Substitutions in a minibinder against a Gloeothece pentapeptide repeat protein

The target was a pentapeptide repeat protein from Gloeothece, possibly a single domain of it.

Target sequence: MNKNHLYILQKGTNIWNSWIEENPQLEIDLRGIYGLNLDLQGINLEKADLRGSYLVGAFLEGANLVGANLSGVDLKGANLNNANLTDAHLVGSNLREVNLKGALLTRAFLNGVYLNAANLDESDLRQADLRGAILEGASMTNANLREADLRRCQFEGANLEGSLLIDAILQDQGQDHLIIWENFYNNSNTVESKPEENLVAQNLSHLKTLAQNAC

Starting binder sequence: MEIIMLDEEEYRSFLIINAFRTGMIFAQYYDYSEEETKERVEARLEDLLVDDVDEETFEKLFDEALEVLEENKDSDIDEKEEKIDKALKKIL

The predicted pose of the binder on its target:
Amino acid sequence: MNKNHLYILQKGTNIWNSWIEENPQLEIDLRGIYGLNLDLQGINLEKADLRGSYLVGAFLEGANLVGANLSGVDLKGANLNNANLTDAHLVGSNLREVNLKGALLTRAFLNGVYLNAANLDESDLRQADLRGAILEGASMTNANLREADLRRCQFEGANLEGSLLIDAILQDQGQDHLIIWENFYNNSNTVESKPEENLVAQNLSHLKTLAQNAC
Amino acid sequence: MEIIMLDEEEYRSFLIINAFRTGMIFAQYYDYSEEETKERVEARLEDLLVDDVDEETFEKLFDEALEVLEENKDSDIDEKEEKIDKALKKIL
């Protein structure tokens, strides 16, 4: 834990971002920081170590968190709208009620995270590791879940309308390449009255069945 | 903006409590056995790079957290978390 990094962070995001640009090789150590409703909008925390930090209600809209270590962070209710979390480590974090709309979560490590009632609409979750994540009541409309690992996820009440699930992993079957309820959905390609409602209901019901059976 | 940094002992305690809180509430949600619950908490400790919790301390924390969760089975997650945190802080 580095007190100098904390002192610079306390000077605000503009000073912080300028300092990061001048010190691109610096390893940022912000482990165990504690703050409520922090204004961190647009902050550059690329590859920063934030493990065990308390960031409930933080404003992180548009933040750069690429490759950041957020394992064990409490982010309940934070605003991460359009944040870049590509390659971020979020294992064991509390993401309940977070706003991740439009966020980039490509290859993020989300094993065993709480995402209850989170907003993941329009997010990019390609190749994300979501094993054992709790997505109860989450909104994931138009999310890109291609190649995501969804084994042992809980989707009760989740909204997956318009999401892409091609090559997503839904069950343990040796070679982790299964199953594509999105391919089932797309291959059904029947145009009917109100097809979107029927296809969404079928997709959600099928995903719930697979998630339950994978337990 | 007001930001605090935990000292080393507070940070270690925060990570340990996080592992038990998140692992045990998750296991209760999925109705895991006691053995499976312990394995999940141990895995979270490893993910947080906490490697200095001896077996006696682990069992004490586990039994306390399990008792809290059983007494508060019908409570919401926030209440369960608060009560686990308070109980485990007394041990740590």

All structures and binding effects described here were inferred by computation, not observed.

Round 1. E2D and L6T altered the binder's N-terminal loop. The starting design, the first parent, had no reliably modelled binding mode, so the old residues had no assignable contacts. The mutant's predicted binding was diminished. Its placement also remained uncertain, and neither substitution could be singled out.

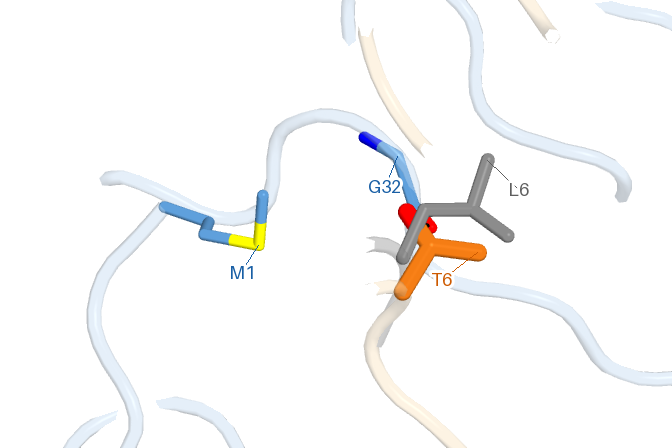
Binder L6T near target M1 and G32, with the old side chain gray, the new one orange and target residues blue. These views use one predicted model apiece and draw its polar contacts as dashes; the text counts only contacts that most of the models share.

Round 2. I3L exchanged one branched hydrophobic residue for another in the same loop, again without known contacts. Modelling suggested that the binder lost affinity. With neither complex reliably placed, no structural reason could be given.

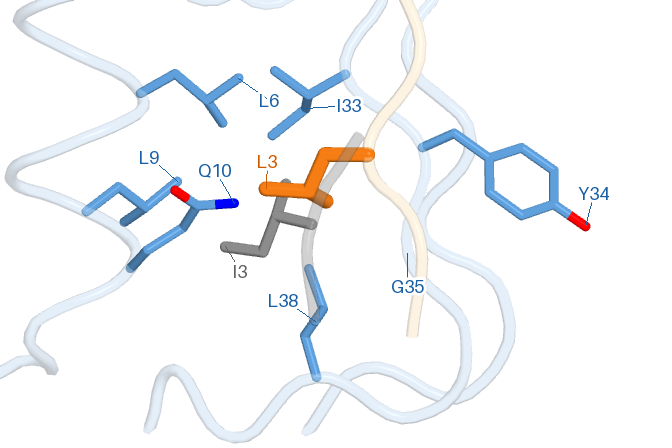
Binder I3L with target L6, L9, Q10, I33 and L38.

Round 3. R44M removed a positive charge from binder helix 2, where the arginine's contacts were unknown. The variant was predicted to perform on par with the parent, which was kept. M44 only grazed target G92, probably too little to matter.

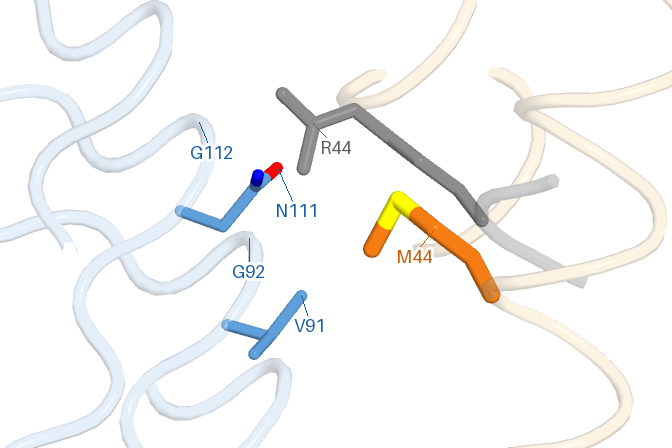
Binder R44M with target V91, G92, N111 and G112.

Round 4. Y30H in helix 1 was combined with R44L, neither old residue having defined contacts. Predicted association was favored over the parent, and the double mutant replaced it. H30 lay against target G132 and Q154, hydrogen bonding to the G132 backbone and to Q154, while L44 merely brushed G92. Histidine's polar ring may have suited this site, but neither substitution was tested alone.

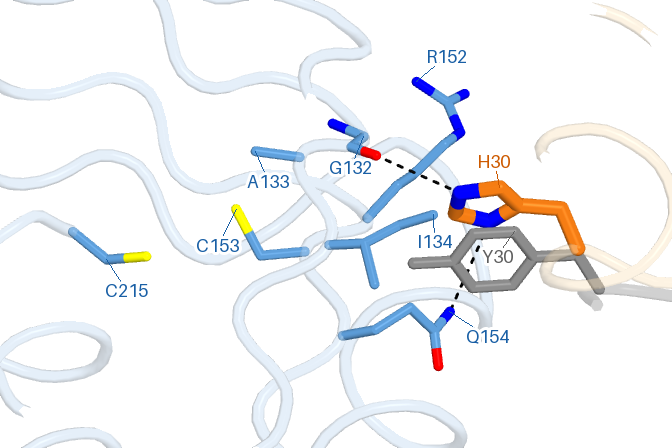
Binder Y30H with target G132, I134, R152 and Q154.

Round 5. I4Y changed a loop residue that rested against target Y34 and shared a backbone-to-backbone hydrogen bond with it. Predicted binding was enhanced, and the mutant became the parent. Y4 kept both interactions. The unchanged contacts did not explain the gain, although an aromatic ring may offer Y34 a broader surface.

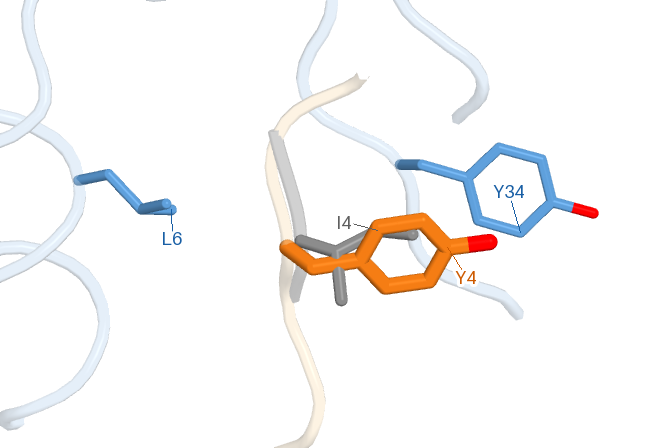
Binder I4Y with target L6 and Y34.

Round 6. E81F, in helix 4, replaced a glutamate that formed a salt bridge with target R96. Modelling suggested that the binder gained affinity, and the substitution was carried forward. F81 lay against target N94, R96 and Y114. Elsewhere, binder R40 gained a hydrogen bond to target N111, and binder I77 reached target N116. A broad ring touching three side chains plausibly outweighed an ion pair competing with water.

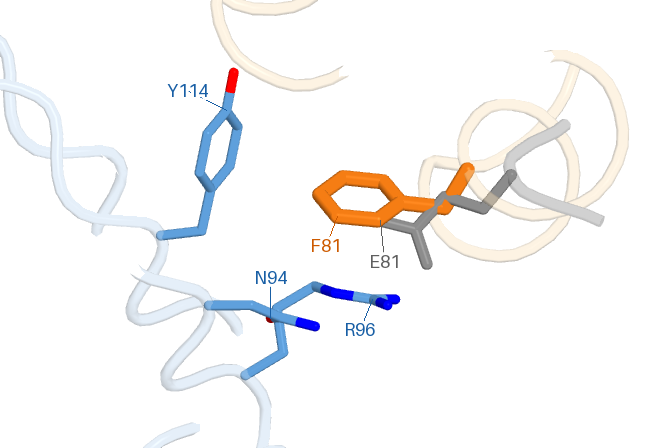
Binder E81F with target N94, R96 and Y114.

Round 7. I77D put an acid in helix 4, where isoleucine had contacted target R96, Y114 and N116. The variant was predicted to perform worse than the parent and was dropped. D77 hydrogen bonded to N116, as binder H30 did to target Q154, but these bonds apparently could not offset the lost nonpolar packing.

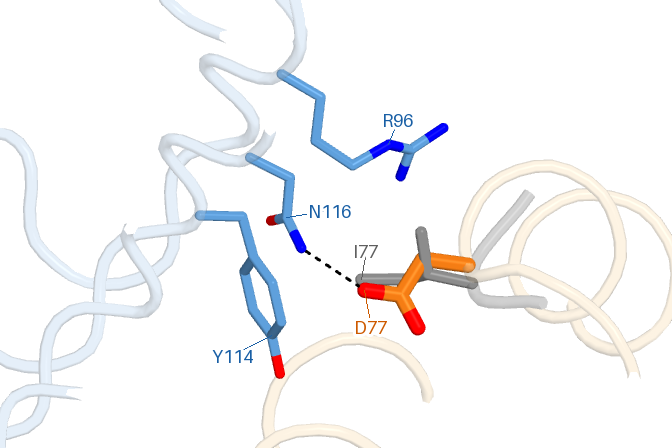
Binder I77D with target R96, Y114 and N116.

Round 8. Y29F removed the hydroxyl from a helix 1 tyrosine that hydrogen bonded to target N116 and E136 and leaned on I134 and E136. Predicted association was disfavored relative to the parent, which stayed. F29 touched target I134, E136 and Q154 but made neither hydrogen bond, suggesting that the hydroxyl mattered.

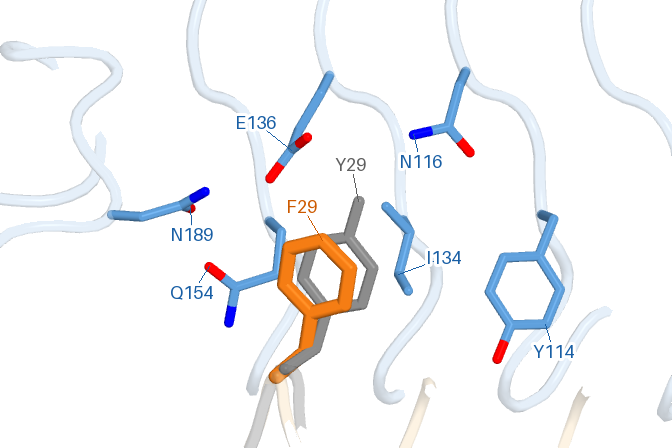
Binder Y29F with target N116, I134, E136 and Q154.

Round 9. E2S shortened and neutralized a loop residue in only marginal contact with target Y34, G35 and L38. Predicted binding was preserved, and the parent was kept. S2 skimmed the same residues, so this side chain probably contributed little.

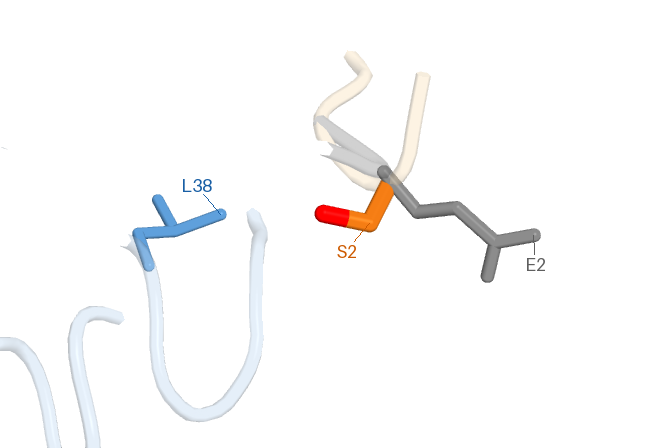
Binder E2S with target L38.

Round 10. I3V trimmed a loop residue that nestled among target L6, L9, Q10, I33 and L38 and hydrogen bonded through its backbone to Q10. Modelling suggested that the binder retained its affinity, and the substitution was not adopted. V3 kept all these contacts, and binder M1 gained a backbone-to-backbone hydrogen bond with target Q10. The largely hydrophobic patch seemed to tolerate one carbon fewer.

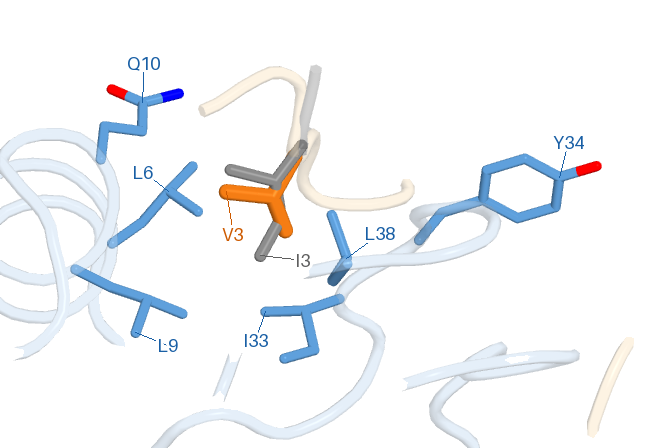
Binder I3V with target L6, L9, Q10, I33 and L38.

Round 11. I77E placed a longer acid at the helix 4 position touching target R96, Y114 and N116. The variant was predicted to perform worse than the parent and was discarded. E77 made only glancing contact with R96 and N116, and binder R40 lost its hydrogen bond to target N111. Neither acid formed a salt bridge with R96, which suggested that this position was better used for packing.

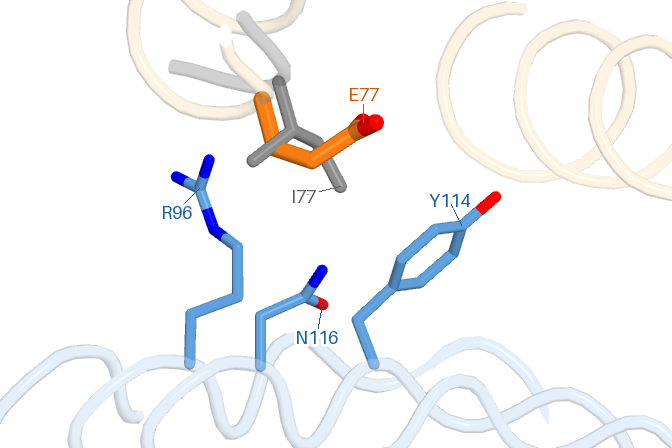
Binder I77E with target R96, Y114 and N116.

Round 12. F14M replaced a helix 1 ring that sat against target G52 and Y54. Predicted association was on par with the parent, which was retained. M14 scarcely reached G52 and no longer touched Y54, implying that the ring's contacts were dispensable.

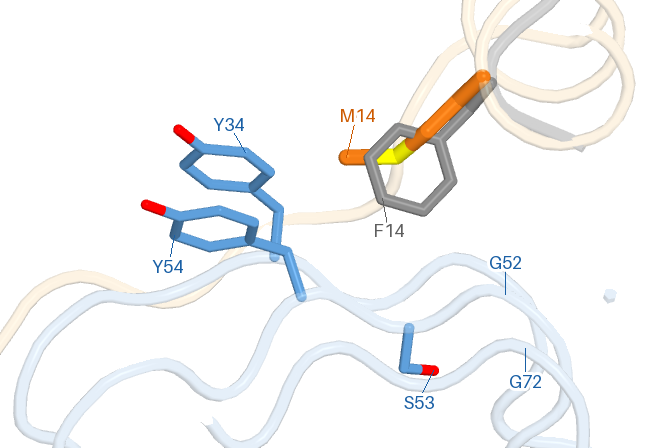
Binder F14M with target G52 and Y54.

Round 13. T22N changed a helix 1 residue that contacted target Y114 and hydrogen bonded to it through the binder backbone. Predicted binding was enhanced, making this mutant the parent. N22 kept both interactions and added a hydrogen bond to the backbone of target G92. The longer amide side chain probably reached a partner that threonine could not.

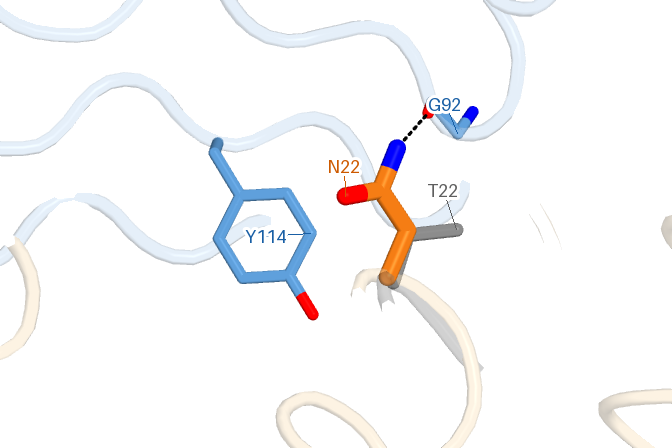
Binder T22N with target G92 and Y114.

Round 14. Y29K introduced a positive charge where tyrosine had hydrogen bonded to target N116 and E136 and touched I134, E136 and Q154. Modelling suggested that the binder lost affinity, so the parent stayed. K29 formed a salt bridge with E136 and still touched I134 and Q154, but lacked the bond to N116. Together with Y29F, this suggested that the site preferred a ring bearing a hydroxyl.

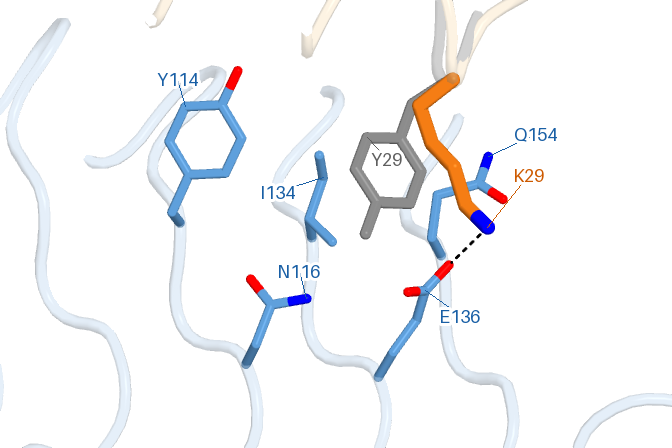
Binder Y29K with target N116, I134, E136 and Q154.

Round 15. Y11H and N18L were made together in helix 1. Y11 had contacted target M1, R31, G32 and G52 and hydrogen bonded to the R51 backbone, while N18 had hydrogen bonded to the backbone of target G72. The variant was predicted to perform worse than the parent and was set aside. H11 touched only M1, R31 and G32, and L18 simply rested on G72. Losing both hydrogen bonds was a likely cause, though the two effects could not be separated.

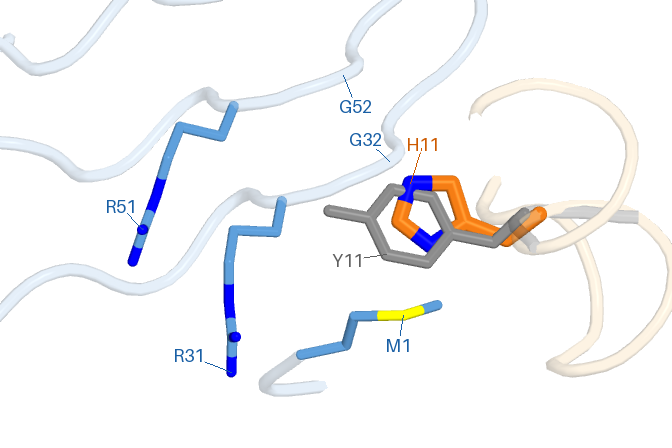
Binder Y11H with target M1, R31, G32, R51 and G52.

Round 16. I3L was tried again, now in a parent whose I3 contacted target L6, L9, Q10 and L38, with a backbone hydrogen bond to Q10. Predicted association was on par with the parent, which was kept. L3 preserved these contacts and added target I33. The contrast with round 2, where placement was uncertain, suggested that the effect depended on the rest of the binder.

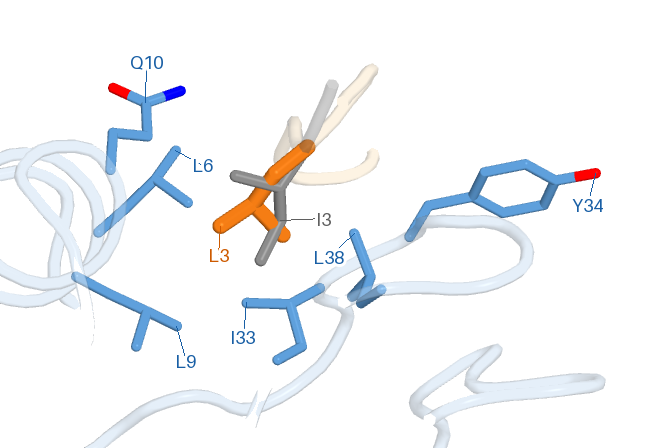
Binder I3L with target L6, L9, Q10, I33 and L38.

Round 17. N22V replaced the helix 1 asparagine that hydrogen bonded to the target G92 backbone and engaged Y114. Predicted binding was greatly diminished, and the parent was retained. V22 touched both residues and kept its backbone bond to Y114, but could not hydrogen bond to G92. Binder N18 and H30 lost their bonds to the backbones of target G72 and R152, and binder L49 left target R51. Binder R21 gained a salt bridge with target D74, and H30 touched target Q154, without compensating. These scattered changes suggested that N22 helped seat the whole helix.

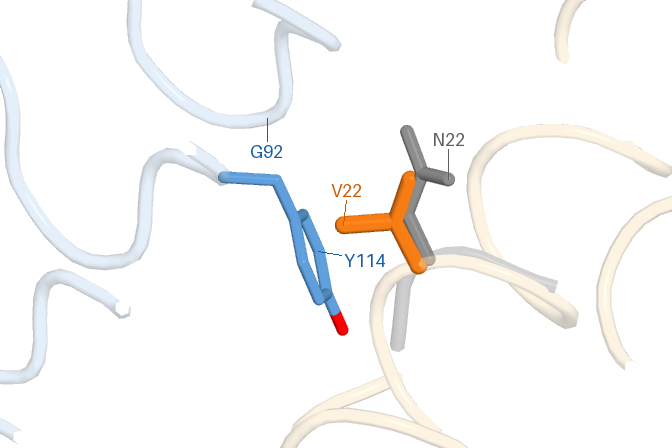
Binder N22V with target G92 and Y114.

The best design was the round 13 parent, carrying I4Y, T22N, Y30H, R44L and E81F. It had a confidently modelled interface and was predicted to bind far better than the starting design.

Final binder sequence: MEIYMLDEEEYRSFLIINAFRNGMIFAQYHDYSEEETKERVEALLEDLLVDDVDEETFEKLFDEALEVLEENKDSDIDEKFEKIDKALKKIL

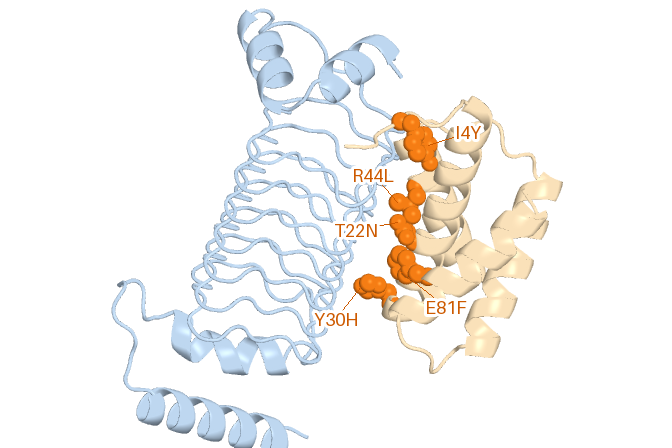
The final complex, with the target pale blue, the binder pale orange and side chains that differ from the start as orange spheres.

Overall, the predictions favored a helix 1 whose polar side chains reached the target's loop backbone. The clearest case was asparagine at binder position 22, bonded to target G92. Binder Y11, N18 and H30 made similar bonds to target R51, G72 and R152, although their individual contributions were not isolated. Position 29 favored tyrosine, with its hydroxyl engaging target N116 and E136.

On helix 4, the predictions favored hydrophobic cover for target R96 and Y114, from isoleucine at 77 and phenylalanine at 81. In the N-terminal loop, they favored tyrosine at 4 beside target Y34 and, once the interface was established, accepted isoleucine, valine or leucine at 3. Positions 2 and 14 tolerated serine and methionine. The changes to avoid, by these predictions, were acids at 77 or 81 despite the nearby arginine, phenylalanine or lysine at 29, and trading hydrogen bonds to the target backbone for nonpolar contact, above all at 22.